Binder mutations against stress-activated MAP kinase-interacting protein 1

The target is stress-activated MAP kinase-interacting protein 1 from Schizosaccharomyces pombe.

Target sequence: GPGHMGSVSNAKAPTSALRALLEHKENSSQNGPLAENFACFCGHAESNALCLNIYFPSSECPSKPLFVELRCNVLVSEAIGYILLQYVNQQCVPPIEDEAQNPNYWNLRIVEDDGELDEDFPALDRVGPLCKFGFDAFALVKACPAQIKENQACYPFKSK

Starting minibinder sequence: MSALRRLIEEVEAEKNLSDEVLQYYLREIRKIMRYVPLSPRDKKIAKKNKKMLQVLRGTTPGARQKVHEWYKRVMQGMLNQ

Structure prediction before any mutation:
């Protein structure tokens, strides 16, 4: 926990260098661009949180959703970023490449009752409040290269 | 002409895509689904129509015209099957 890391005054032995290396790995995963930009949208402690099941058709288990809790007022674009953060933090398989750890590489789409994509629906409007749609489940899907280009032009994101 | 088909035609012709009008259509499709006996085919159409109205309502006003054109194409395709 953070308590054992917070004792900087005690880190003088050679074995503490290994410990610092391991703590750096944990911290860089928590402090990456996704976390810096999107962790604030967590709704876990809020009574009016949006509680959603998110499907990942590109994952190893496309029929098994990830449960996420979002702040009630999030925009679709903000939700995409938070969902990516949860996928990465929960070490879902396959891992997402660093370049694609960027909300502009992904779209949110409507699903059927069983979590399969509803092919009759386009990607959701990114600038609208997610809650206004009234669904409790969605899929996060890869955007095609042309859509990525358009998203990047309209909604710049620094993924590094 | 069935209540479901009349509602779909009304939405297709609608020029005012305000939150209030879309919420009215959402109430209407919910009434049909709750109170009108529907064939299995018409139940599928009604469910799709409700989802499309939900997507329209969630879409920001400036982007609704594009989604409305898409609503028309999908609904016409289902009715013509």
């Amino acid at each position: 926990g953070p308590g054992h890391m917070g004792s900087v005054s005690n880190a003088k032995a050679p074995t503490s260098a290994l410990r610092a290396l391991l703590e750096h790995k944990e911290n860089s995963s928590q402090n990456g661009p996704l976390a810096e930009n999107f962790a604030c949208f967590c709704g876990h402690a809020e009574s009016n949180a949006l509680c959603l099941n998110i499907y990942f058709p590109s994952s190893e288990c496309p029929s098994k959703p990830l449960f996420v809790e979002l702040r009630c007022n999030v925009l679709v674009s903000e939700a995409i970023g938070y969902i990516l953060l949860q996928y990465v933090n929960q070490q879902c398989v396959p891992p997402i490449e660093d370049e694609a750890q960027n909300p502009n590489y992904w779209n949110l789409r409507i699903v059927e009752d069983d979590g399969e994509l509803d092919e009759d629906f386009p990607a959701l409007d990114r600038v609208g409040p997610l809650c206004k749609f009234g669904f409790d489940a969605f899929a996060l899907v890869k955007a095609c290269p042309a859509q990525i280009k358009e998203n990047q032009a309209c909604y710049p994101f620094k993924s590094k | 002409m069935s209540a479901l088909r009349r509602l779909i035609e009304e939405v297709e012709a609608e020029k005012n895509l305000s939150d209030e009008v879309l919420q009215y259509y959402l109430r209407e499709i919910r009434k049909i689904m709750r109170y009108v006996p529907l064939s299995p085919r018409d139940k599928k159409i009604a469910k799709k129509n409700k989802k499309m109205l939900q997507v329209l309502r969630g879409t920001t006003p400036g982007a609704r015209q594009k989604v409305h054109e898409w609503y028309k194409r999908v609904m016409q395709g289902m009715l013509n099957q």

Computation, rather than experimental data, supplies every structure and binding outcome in this document.

With the mutation M52W, is the binder predicted to hold the target more firmly? Yes, more firmly. Methionine at this site in the binder's third helix rests against target F121, while tryptophan also reaches the neighbouring P122. Its broad ring probably covers this nonpolar loop patch better, outweighing the contacts that binder K48 loses with target D120, and binder W70 with target D120 and F121. The variant becomes the running best.

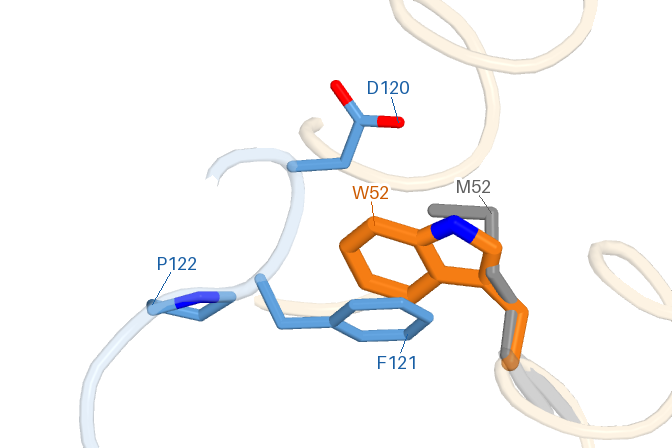
M52W beside target D120, F121 and P122, with the old side chain gray, the new one orange and target residues blue. Throughout, dashed lines are the polar contacts of just the one model drawn; the text follows the consensus of the predictions, so the two can differ.

Is the predicted effect of K47N on affinity enhancing, neutral or detrimental? Neutral. The third-helix lysine forms a salt bridge with target D113, whereas the shorter, uncharged asparagine makes no lasting contact. Binder W70 regains its hydrogen bond to the target D120 backbone, and binder K51 loses one to the target V111 backbone. The bridge seems dispensable, and K47 stays.

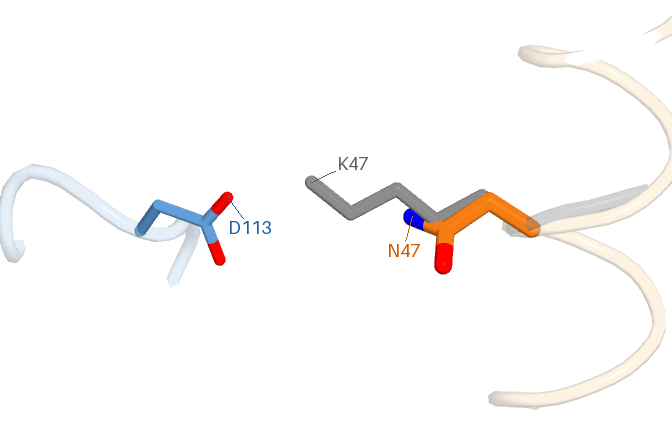
K47N with target D113.

Is it correct to say that R64Q is expected to outperform the running best? No, performance is on par. This fourth-helix arginine sits near target K132, another positive charge, and glutamine removes that pairing without forming a steady contact. Binder A63 also settles against target D125, and binder W70 bonds to the target D120 backbone. Any repulsion relieved is probably mild, and R64 remains.

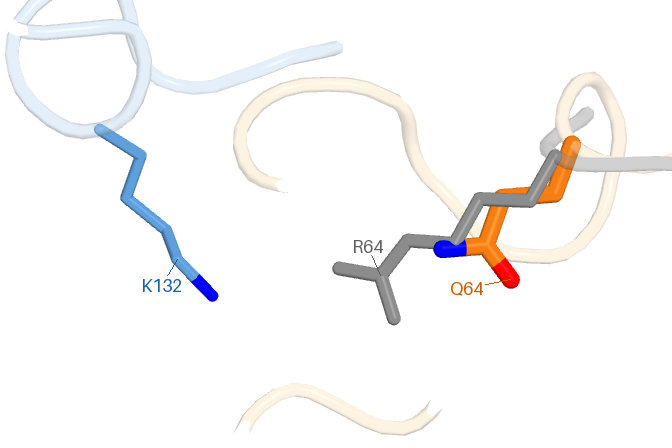
R64Q with target K132.

Would dropping R64Y from consideration mean missing a predicted better binder? No, predicted binding declines sharply. Tyrosine also removes the charge near target K132, but the variant has no reliably modelled position on the target. Since glutamine is tolerated, the bulky ring is a likelier cause than the lost charge, though no contacts can confirm this. The mutation is discarded.

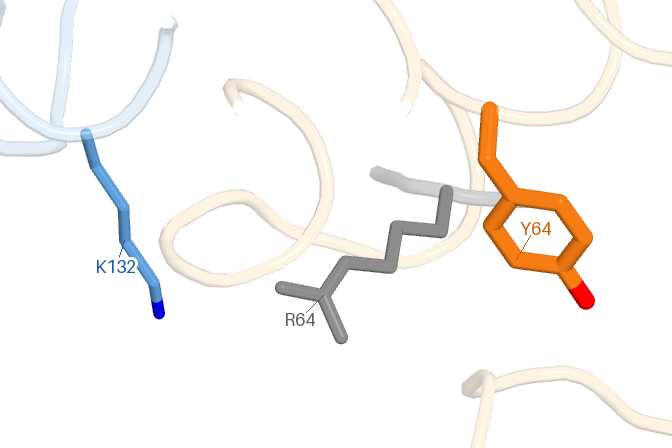
R64Y near target K132, with the variant overlaid on the earlier design's pose.

How does W70R affect the modelled bound state? It stabilises it. In the running best, this fourth-helix tryptophan touches only target P122. Arginine keeps that contact and hydrogen-bonds to the backbone of target E119 and D120, while binder K48 and W52 close against D120. A long hydrogen-bond donor appears to suit this acidic loop, despite the like charge of target R109 nearby. Binder K51 loses its links to target V111 and D118, but W70R joins M52W in the running best.

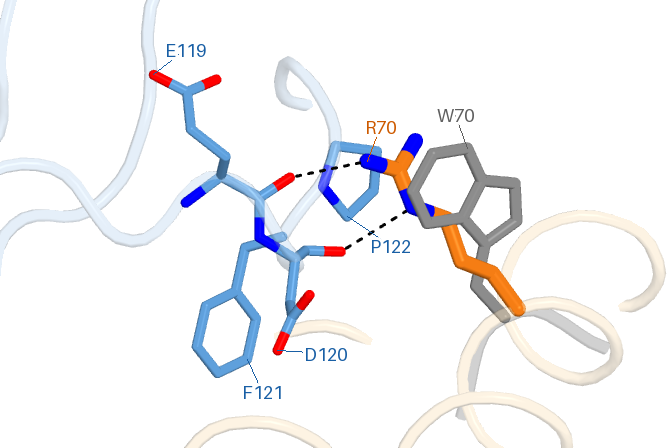
W70R alongside target E119, D120, F121 and P122.

If the binder carries K47M, is its grip expected to tighten? No, it holds about as firmly as before. Methionine has roughly lysine's length without its charge, so the salt bridge to target D113 disappears and nothing replaces it. As with asparagine, the loss seems to matter little, and lysine is retained.

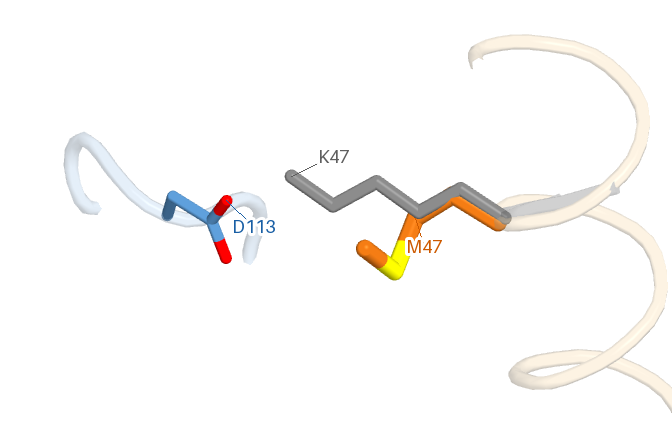
K47M with target D113.

Should G58I be classed as enhancing, neutral or detrimental to predicted affinity? Strongly detrimental. This glycine, at the end of the binder's third helix, only grazes target K132 and F133. With isoleucine, no dependable bound arrangement emerges. The likely explanation is that the helix passes too close to the target to admit a branched side chain. Glycine stays.

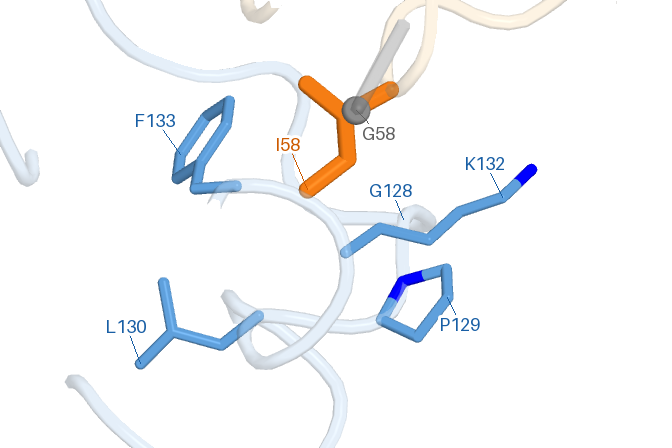
G58I among target G128, P129, L130, K132 and F133.

Does the K47Y variant outperform the running best in predicted binding? No, the two are comparable. Tyrosine trades the salt bridge with target D113 for a hydrogen bond to the same residue, and binder R57 gains a bond to the target K132 backbone. Position 47 appears to accept very different side chains without rewarding them, so the running best is unchanged.

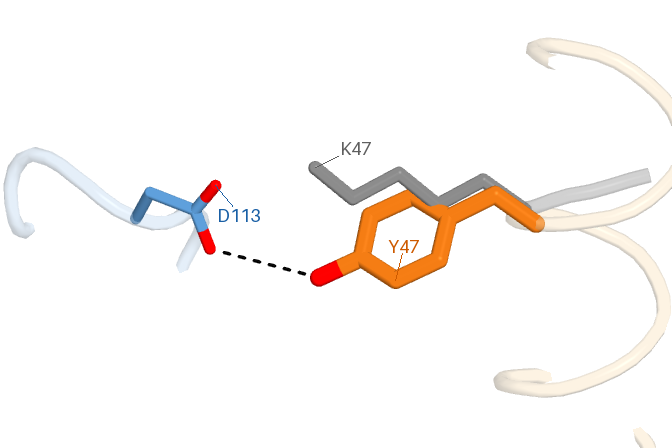
K47Y with target D113.

Would setting K51S aside mean overlooking a stronger predicted binder? No, it is expected to bind about the same. The third-helix lysine pairs with target E112 and lies against target F121. Serine gives up the salt bridge but touches both F121 and F135 of the target. The charge pair seems inessential, and the mutation is not carried forward.

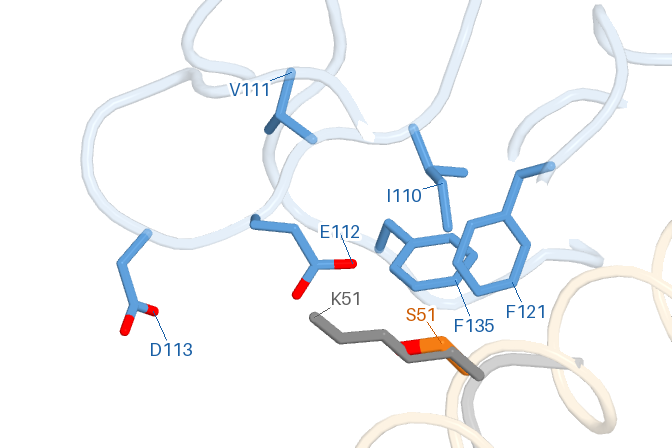
K51S near target I110, V111, E112, D113, F121 and F135.

What does T59S do to the computed bound state? It leaves its stability about the same. Threonine, in the loop after the binder's third helix, leans on target D125, while serine, a methyl group smaller, merely brushes target D125 and F133. Binder A63 gains contact with D125, and binder R57 stops packing against target K132. These small shifts may offset one another, and T59 is kept.

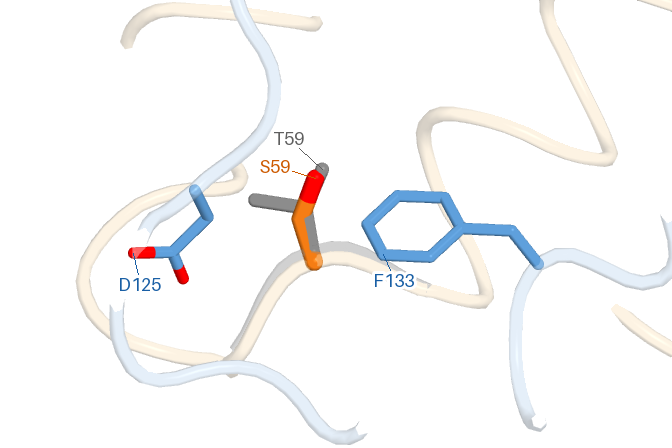
T59S beside target D125 and F133.

With W52M, is the binder expected to cling more firmly? No, less firmly. Tryptophan now spans target D120, F121 and P122, whereas methionine reaches only F121. Binder R70 also loses its bond to the target E119 backbone, and binder K51's restored links to target V111 and D118 do not compensate. The reversal suggests that the large ring still matters with R70 present, and W52 stays.

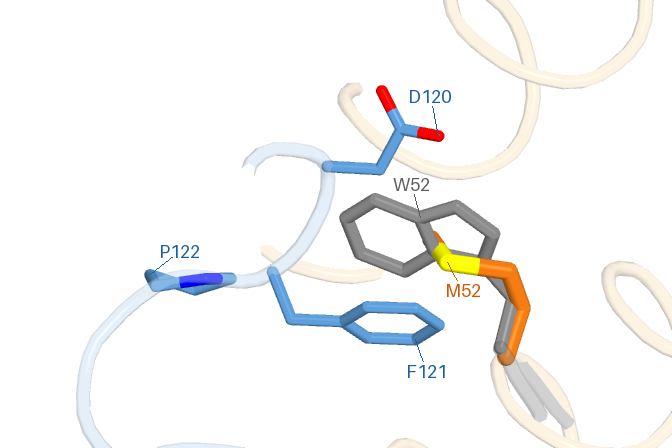
W52M beside target D120, F121 and P122.

Does A63H count as enhancing, neutral or detrimental for computed affinity? Neutral. The fourth-helix alanine scarcely meets target D125, while histidine presses against it and forms a hydrogen bond. The added bond may only repay the cost of taking these polar groups out of water. Alanine remains.

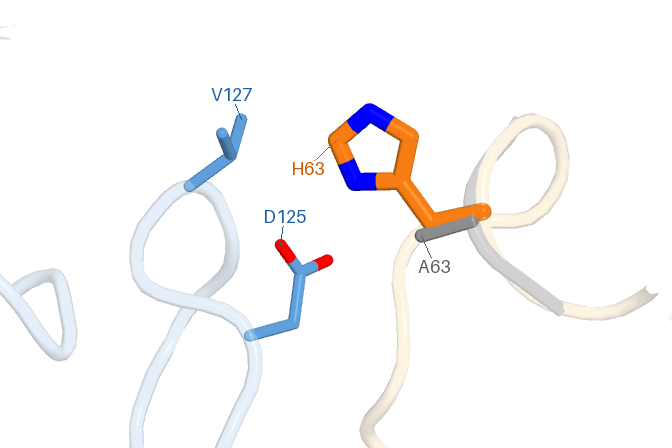
A63H near target D125 and V127.

Is it accurate to say that K51L is predicted to beat the running best? No, they perform alike. Leucine loses the salt bridge to target E112 and contacts target F121 and F135. A nonpolar side chain ought to suit these rings, yet serine gives the same outcome, suggesting that little depends on this side chain. Lysine is kept.

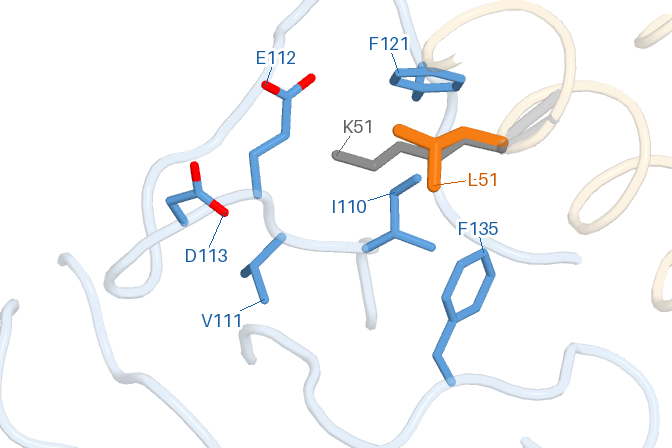
K51L near target I110, V111, E112, D113, F121 and F135.

Would leaving out Q54P forfeit a gain in predicted binding? No, predicted binding falls steeply. The third-helix glutamine hydrogen-bonds to the backbone of target F133 and G134 and rests on target F135. The proline variant cannot be placed on the target with confidence. Proline cannot reproduce those bonds and tends to disrupt helices, so either effect could be responsible. Q54 stays.

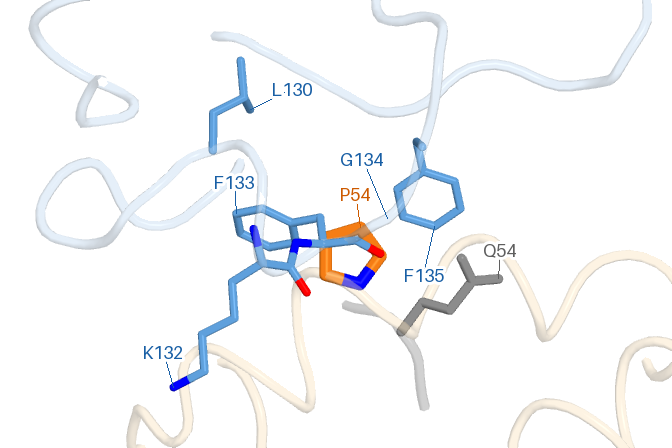
Q54P near target L130, K132, F133, G134 and F135, with the variant overlaid on the earlier design's pose.

How would you characterise the impact of G58Q on the modelled bound state? It is greatly destabilised. Where glycine lightly meets target K132 and F133, glutamine lies against F133 and bonds to the target G128 backbone. Binder K51 regains its bond to target V111, but binder K48 and T59 lose their packing against target D120 and D125, respectively. The contacts alone hardly explain so large a drop, though together with isoleucine the result suggests crowding. Glycine is retained.

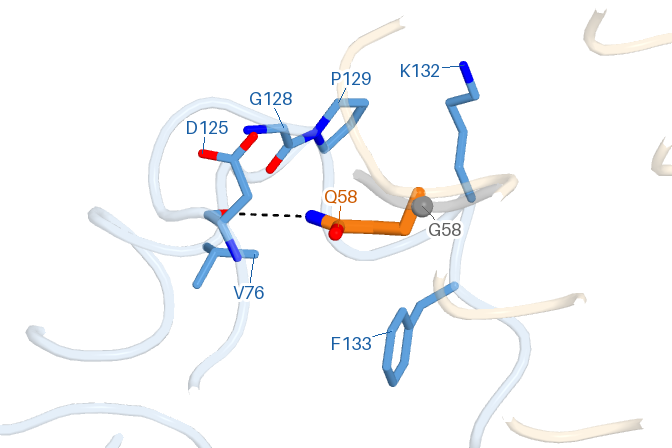
G58Q among target V76, D125, G128, P129, K132 and F133.

The best design overall carries M52W and W70R. It has a confidently modelled interface and is predicted to bind far better than the starting design.

Final sequence: MSALRRLIEEVEAEKNLSDEVLQYYLREIRKIMRYVPLSPRDKKIAKKNKKWLQVLRGTTPGARQKVHERYKRVMQGMLNQ

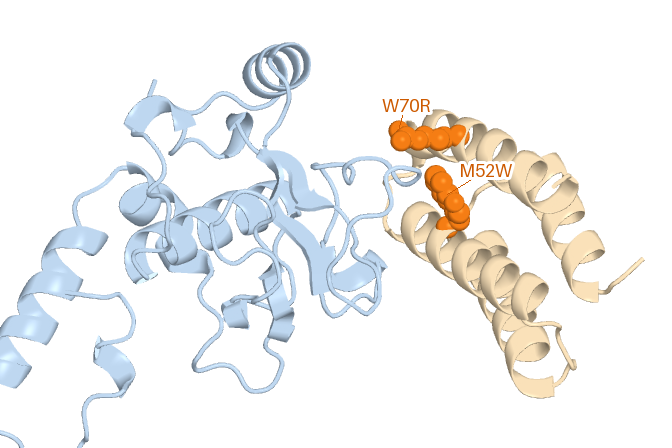
The final complex, with the target pale blue, the binder pale orange and the side chains that differ from the start as orange spheres.

The predictions favour a binder that engages the target loop from E119 to P122, with a broad aromatic side chain at binder position 52 and a long hydrogen-bond donor, arginine, at 70. They also favour keeping glycine at 58 and glutamine at 54, beside target F133. Other modelled contacts, never tested by mutation, include nonpolar binder V55 against target I110, F121 and F135, binder T60 bonding to target D125, and salt bridges from binder K48 to target D118 and D120 and from binder D19 to target K132.

Binder positions 47 and 51 tolerate losing their salt bridges, and the mutations tried at 59 and 63 bring no predicted gain. The predictions argue against methionine at 52, proline at 54, tyrosine at 64 and bulky side chains at 58, even one that adds a hydrogen bond.